Design review of a minibinder against 7,8-dihydroneopterin aldolase

An isoleucine on a surface loop marks this site on 7,8-dihydroneopterin aldolase from Bacillota, and both helices of a 66-residue minibinder start out resting against it. All structures and binding outcomes here are computed, not measured.

Target sequence: MCIMAGPDIIHLRGLDFYAFHGVLPEEHKLGQRFIVDLDLYLDLRKAGSSDEVKDTVNYGDVYLTVKECAEGDPVNLLERLAERIAQTVLERFACSEVRVEVHKAQAPVPGIFRDIAVEIRRGNDEIRSGKDEIRRKKEQ

Starting binder: NRRERIRRDYLKIQEELFKAVREELKEIEAQGDDAASERKMRRAGAEYHRARDSEYANYERKMAAA

Predicted structure:
């Protein structure tokens, strides 16, 4: 159903990092490959008309931000890494929502699998729920 | 059956690869905690992942032939 077209999307696919996240001591010592897919939800119409970088989100800067998160201090959980990426991107860039998918295909767990991944979606609650946030502050 | 044997064999190889790299890490750690040790651990990790990926490809090939 197309009545409610969603916002436009900028896709960053297959961002490849070597890092030391994981719960196992061996993961913290050996490292492994992590692949990040990222969707940025925003309205691209203004930039499409103006041809001005200031009217969009610079995906080069987004890449560097994700790199900083992925290659930063190790965390234990994929969920935590995905959250770090989502929150940092929402803090630094003007998008209404992000989808973050983090892949851990080389996880040294016993089992037969091609990939292990987590996917999260996070919105800018202050923009989307600013009315609710103002109400909560007044009730304090 | 053949498929069950292929799965069991791959899981055993997987276990052996992890045990081997874990022992290598212990040896590297015994030598010190410096830049040389860090490079050796990174090399060990790369080799482990290449070996595991290669054996997964072997597993897939055997399963396709079974």
């Amino acid at each position: 159903m197309c009545i409610m077209a969603g916002p436009d999307i900028i896709h960053l696919r297959g961002l490849d990092f070597y890092a030391f996240h994981g719960v196992l001591p061996e993961e913290h010592k050996l490292g492994q490959r992590f692949i990040v897919d990222l969707d940025l939800y925003l309205d691209l119409r203004k930039a499409g008309s103006s041809d001005e970088v200031k009217d969009t989100v610079n995906y080069g800067d987004v890449y560097l931000t994700v790199k900083e998160c992925a290659e930063g201090d190790p965390v234990n959980l994929l969920e935590r890494l995905a959250e770090r990426i989502a929150q940092t991107v929402l803090e630094r860039f003007a998008c209404s929502e992000v989808r973050v998918e983090v892949h851990k295909a080389q996880a040294p767990v016993p089992g037969i699998f091609r990939d292990i991944a987590v996917e999260i979606r996070r919105g800018n609650d202050e923009i989307r729920s600013g009315k609710d946030e103002i109400r909560r502050k007044k009730e304090q | 059956n053949r498929r069950e044997r292929i799965r069991r064999d791959y899981l055993k190889i997987q276990e052996e690869l992890f045990k081997a790299v874990r022992e290598e890490l212990k040896e590297i750690e015994a030598q010190g905690d410096d830049a040389a040790s860090e490079r050796k651990m990174r090399r060990a990790g790369a080799e482990y992942h290449r070996a595991r990926d290669s054996e997964y490809a072997n597993y897939e090939r055997k399963m396709a032939a079974a």

That residue, target Ile112, is surrounded by binder Arg7, Tyr10, Leu11 and Tyr59. Binder Gln14 and Arg52 hydrogen-bond to the same loop's backbone, while binder Phe18, Val21 and Leu25 cover a target helix bearing Glu26, Lys29 and Leu30. Each variant is made from, and compared with, the baseline, meaning the best design so far.

L25H + R52I greatly reduces predicted binding. Binder Leu25 lies against target Glu26, Lys29 and Leu30 in the baseline, and binder Arg52 bonds to the backbone of target Ala107 and Val109. Histidine is more polar than leucine and isoleucine has no side-chain donor, so either could hurt, but the variant cannot be placed reliably on the target.

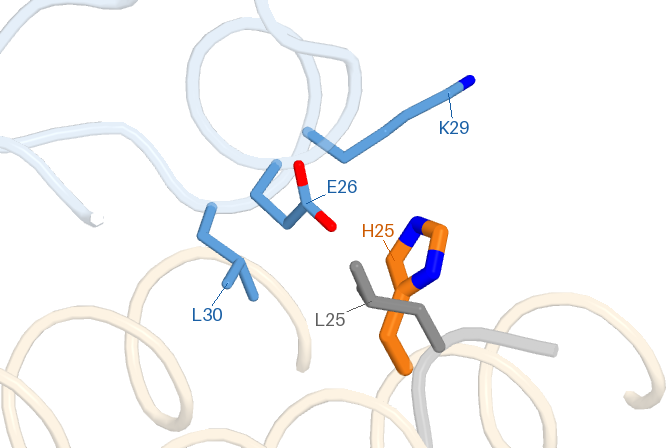
L25H beside target Glu26, Lys29 and Leu30, with the old side chain gray, the new one orange and target residues blue. Dashes in these pictures mark polar contacts in a single prediction; the description keeps to bonds found in a majority of the models.

With D53N + Y59W, predicted binding is reduced. Binder position 53 still only grazes target Gln106, and Trp59 meets target Ile112 as the tyrosine does. These contacts do not explain the loss.

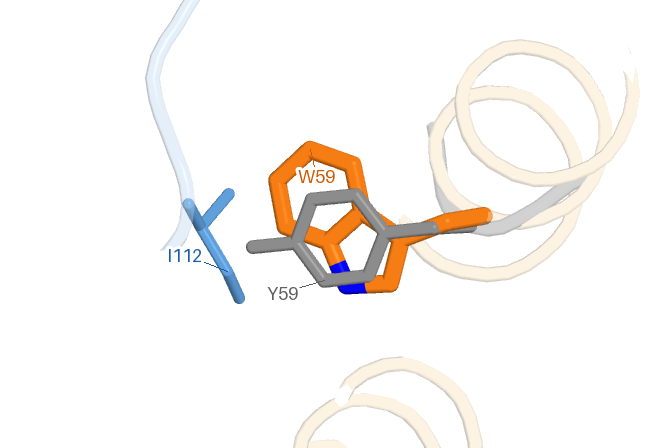
Y59W beside target Ile112.

Q14K + D53E improves predicted binding and becomes the baseline. Where binder Gln14 bonds to the backbone of target Gly111, Lys14 also reaches that of Val109, plausibly because its ammonium group suits the loop's carbonyls. Binder Glu53 has no lasting contact, though its contribution is not isolated. Binder His49 and Arg52 gain hydrogen bonds to target Gln106, while Arg52 releases target Val109 and binder Tyr48 leaves target Pro108.

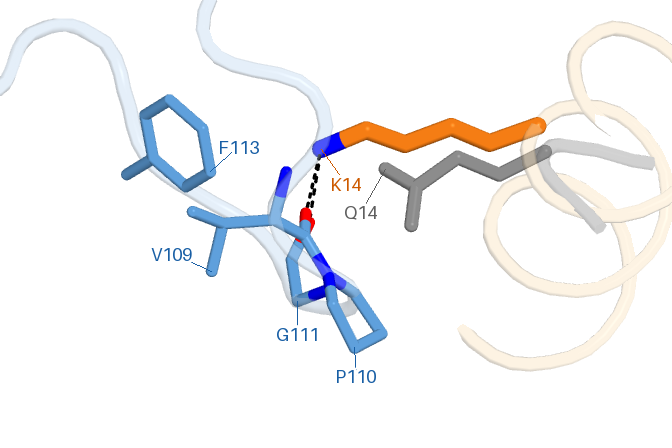
Q14K with target Val109, Pro110, Gly111 and Phe113.

F18W + H49N leaves predicted binding essentially unchanged, and the baseline stays. Binder Trp18 covers target Glu26 and Pro108 as phenylalanine does. Binder Asn49 keeps histidine's bond to the target Gly31 backbone and its packing against Gln32 and Gln106, but loses the hydrogen bond to Gln106. New links from binder Ala46 to target Tyr18 and binder Glu53 to target Arg33 may compensate.

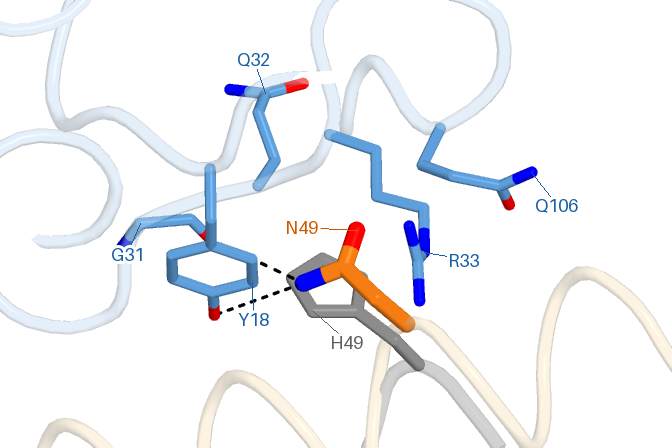
H49N among target Tyr18, Gly31, Gln32, Arg33 and Gln106.

For Y10G + R22S, predicted binding is sharply reduced. Without the ring at binder position 10, little contact with target Ile112 remains there, and binder Arg7 loses its hold too. Binder Ser22 gains a hydrogen bond to target Glu26, but uncovering the isoleucine and putting glycine in a helix probably cost more.

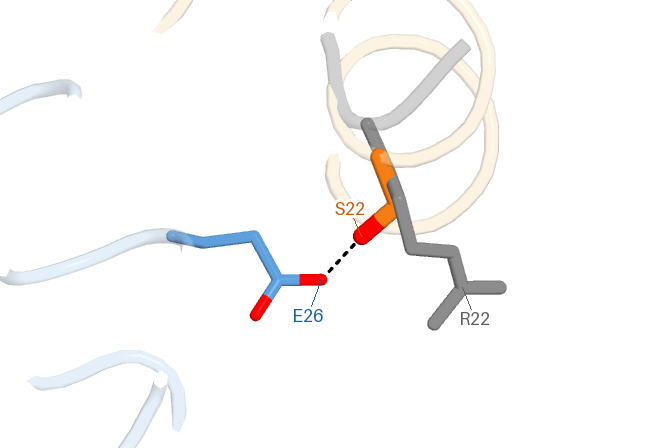
R22S beside target Glu26.

K14R + G45A + Y56F + Y59R reduces predicted binding by a wide margin. Binder Arg14 retains lysine's backbone bonds and Ala45 settles against target Leu30, but binder Phe56 loses target Phe113. Binder Arg59 still touches target Ile112, though a charged chain may cover it less well than a ring. No single cause can be separated out.

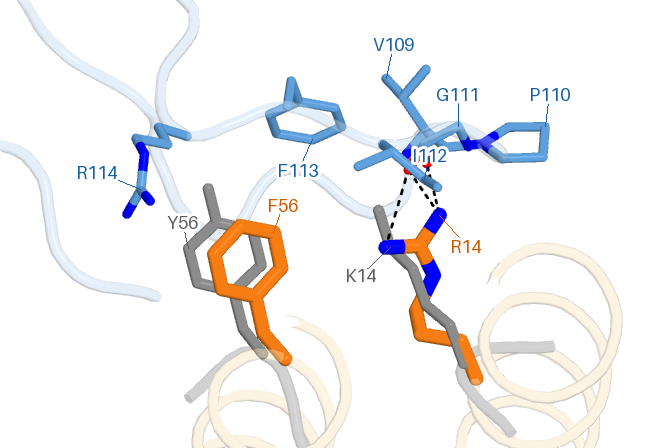
K14R and Y56F along target Val109 through Arg114.

Under F18Y + R52Q, predicted binding is reduced. The binder's new tyrosine adds a hydrogen bond to target Glu26, but binder Gln52 only skims target Gln106 and Ala107, whose backbone arginine engages. The shorter, neutral side chain is the likelier problem.

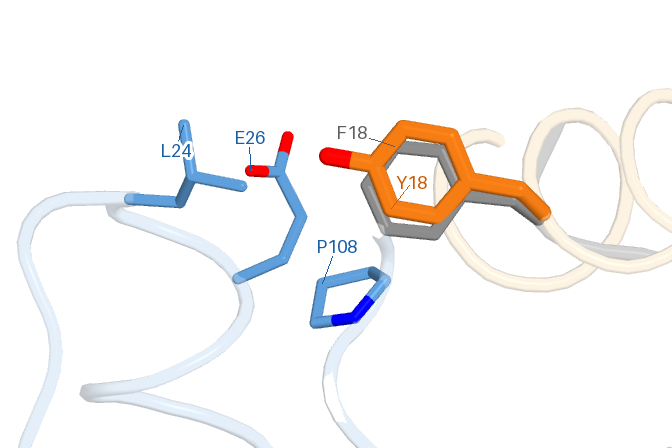
F18Y with target Leu24, Glu26 and Pro108.

F18W + R22L has predicted binding about unchanged and is not kept. Binder Trp18 adds target Leu30 to its contacts, and binder Leu22 sits against target Glu26, which arginine only brushes. The extra packing may be worth little, or be offset by binder His49 losing its bond to target Gln106.

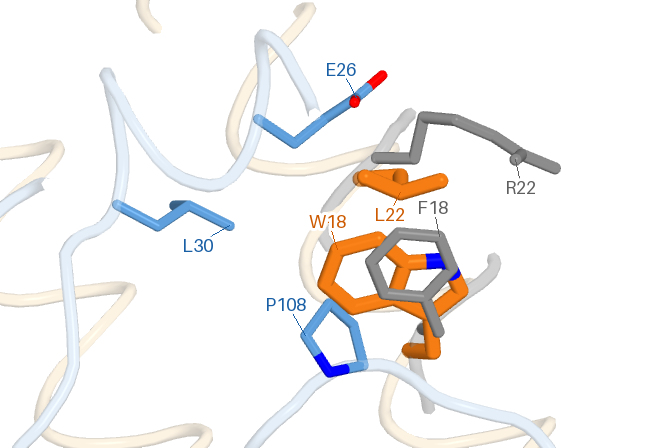
F18W and R22L with target Glu26, Leu30 and Pro108.

R22L + A36E + K40Q + R52D strongly reduces predicted binding. Binder Leu22 again meets target Glu26, and binder positions 36 and 40 have no stable contact before or after. Suspicion falls on binder Asp52, which gives up arginine's bonds to target Gln106 and Ala107; a carboxylate cannot donate to backbone carbonyls.

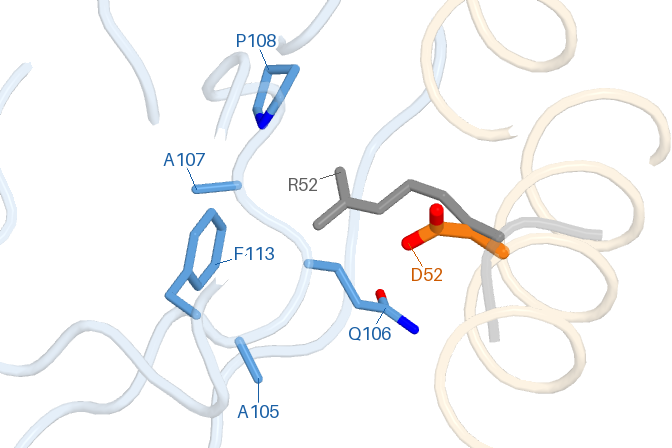
R52D near target Ala105 through Pro108 and Phe113.

With F18I + L25F, predicted binding is greatly reduced. No trustworthy bound arrangement emerges, so the new contacts are unknown. The binder may miss its ring over target Pro108, or phenylalanine may fit poorly in leucine's place on the target helix.

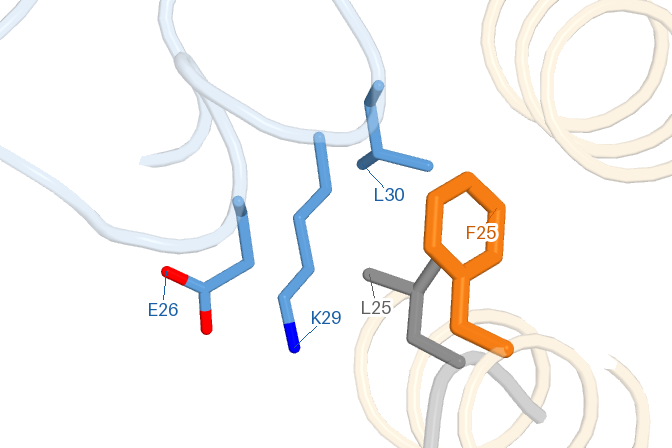
L25F beside target Glu26, Lys29 and Leu30.

With F18W + M41A + R42K + R52K, predicted binding is improved, and all four mutations carry forward. Binder Trp18 extends to target Leu24, binder Lys42 adds target Tyr18 to its Phe20 contact, and the binder Ala46 backbone bonds to that tyrosine. Binder Lys52 keeps the bond to the target Gln106 backbone but not Ala107. Target Lys29 loses most contact with binder position 41 and its salt bridge to binder Glu29. Since earlier F18W variants are neutral, tryptophan alone is an unlikely explanation; broader coverage of target Tyr18 may contribute.

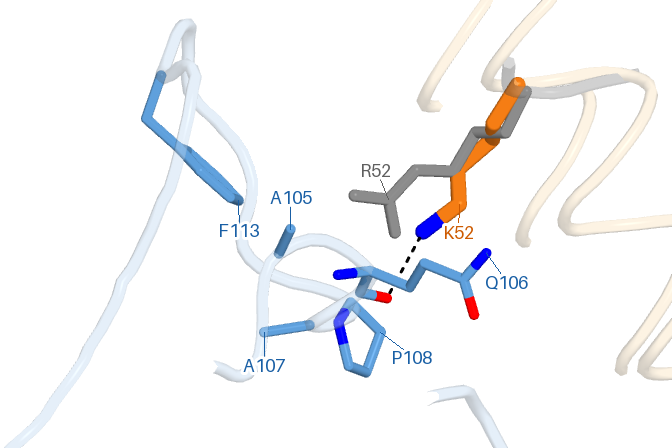
R52K near target Ala105 through Pro108 and Phe113.

A41R + Y56W reduces predicted binding. Binder Trp56 spreads over target Ile112, Phe113 and Arg114, where tyrosine makes only faint contact, and binder Arg41 stays marginal. The salt bridge from binder Glu29 returns, but binder Lys42 and Ala46 disengage from the target's Tyr18 and Phe20 patch, which may outweigh the gains.

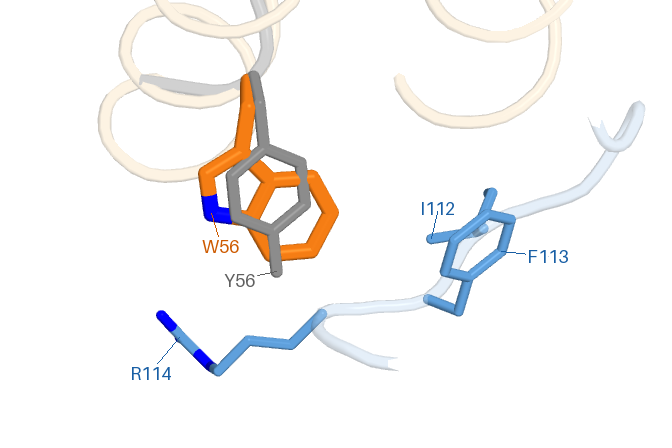
Y56W with target Ile112, Phe113 and Arg114.

For L25F + E60N, predicted binding is steeply reduced. Binder Phe25 touches the same target residues as leucine, while binder Asn60 forfeits the salt bridge to target Arg114. The lost charge pair is the visible change, but both variants containing L25F fare badly, so the larger ring may share the blame.

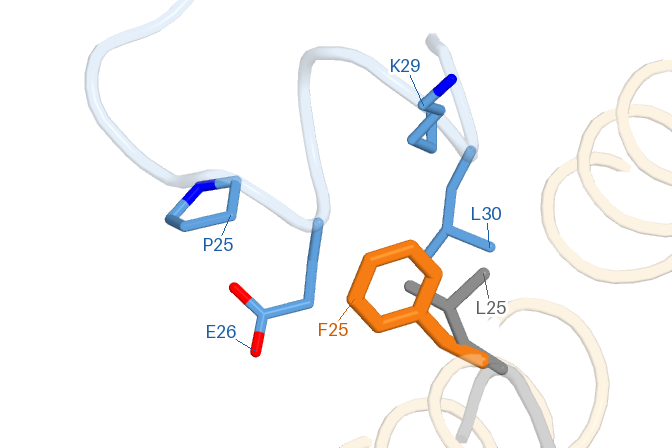
L25F with target Pro25, Glu26, Lys29 and Leu30.

V21L + R22Y severely reduces predicted binding. In the baseline, binder Val21 rests on target Leu30 and binder Arg22 forms a salt bridge with target Glu26. Added bulk and lost charge are plausible causes, but the variant's placement is too uncertain to tell.

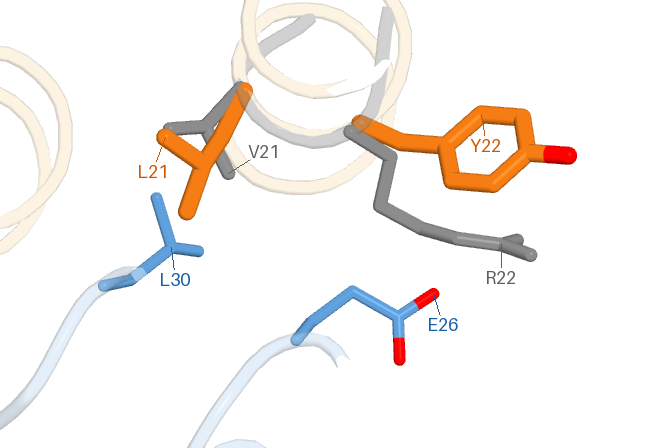
V21L and R22Y, overlaid on the baseline's pose, with target Glu26 and Leu30.

E15A + A46M improves predicted binding and is adopted. Binder position 15 has no persistent target contact in either form. Binder Met46 preserves the backbone hydrogen bond to target Tyr18 and adds packing against it. A flexible, nonpolar side chain suits an aromatic ring and probably explains the gain, although E15A is not tested separately.

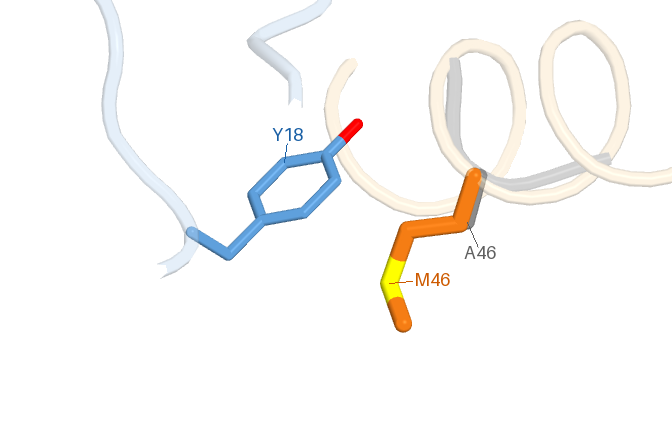
A46M beside target Tyr18.

Under Y10F + K14M + L25V + K42T, predicted binding is greatly reduced. Binder Phe10 still covers target Ile112, but binder Met14 cannot make lysine's bonds to target Val109 and Gly111. The binder's smaller Val25 and Thr42 lose target Glu26 and Tyr18, respectively. A new bond from binder Tyr56 to the target Phe113 backbone apparently cannot offset these losses.

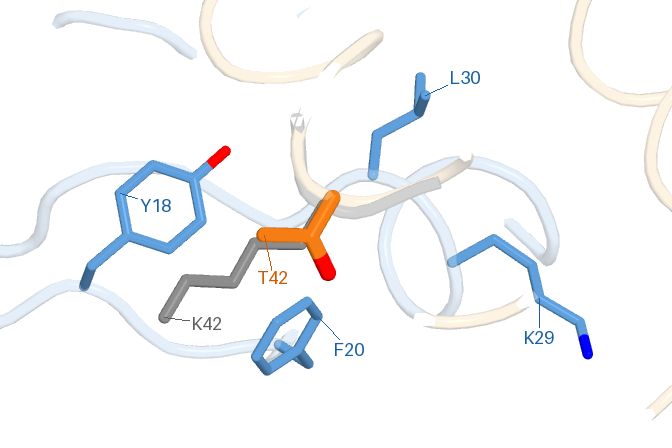
K42T with target Tyr18, Phe20, Lys29 and Leu30.

The best design overall carries Q14K + E15A + F18W + M41A + R42K + A46M + R52K + D53E. Its predicted binding is greatly improved over the start, and its interface is modelled with confidence.

Final binder: NRRERIRRDYLKIKAELWKAVREELKEIEAQGDDAASERKAKRAGMEYHRAKESEYANYERKMAAA

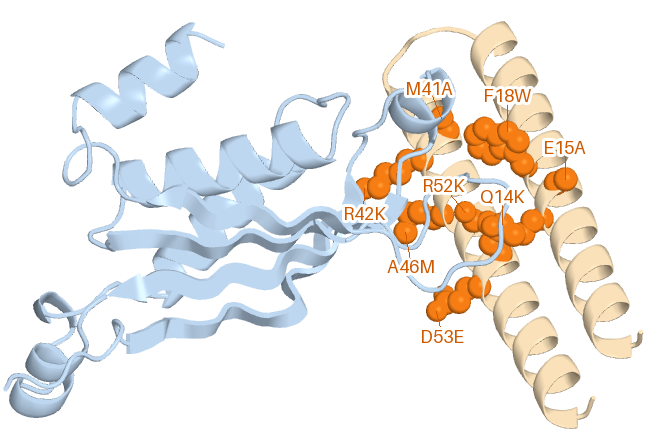
The final complex, with the target pale blue, the binder pale orange and side chains that differ from the start as orange spheres.

The predictions favor positively charged donors at binder positions 14 and 52, facing the target backbone from Gln106 to Gly111; the best design has lysine at both. They favor enclosing target Ile112 with binder Arg7, Tyr10, Leu11 and Tyr59, and covering target Tyr18 and Phe20 with long, flexible chains at binder positions 42 and 46. Against the target helix, they favor an aromatic ring at binder position 18, valine at 21 and leucine at 25. Binder position 49 suits a donor to the target Gly31 backbone, and binder Arg22 and Glu60 complement target Glu26 and Arg114.

Because every variant combines mutations, the things to avoid are inferences: short, acidic or nonpolar replacements for the loop donors, glycine at binder position 10, more bulk at 21 or 25, and extra packing that comes at the expense of target Tyr18.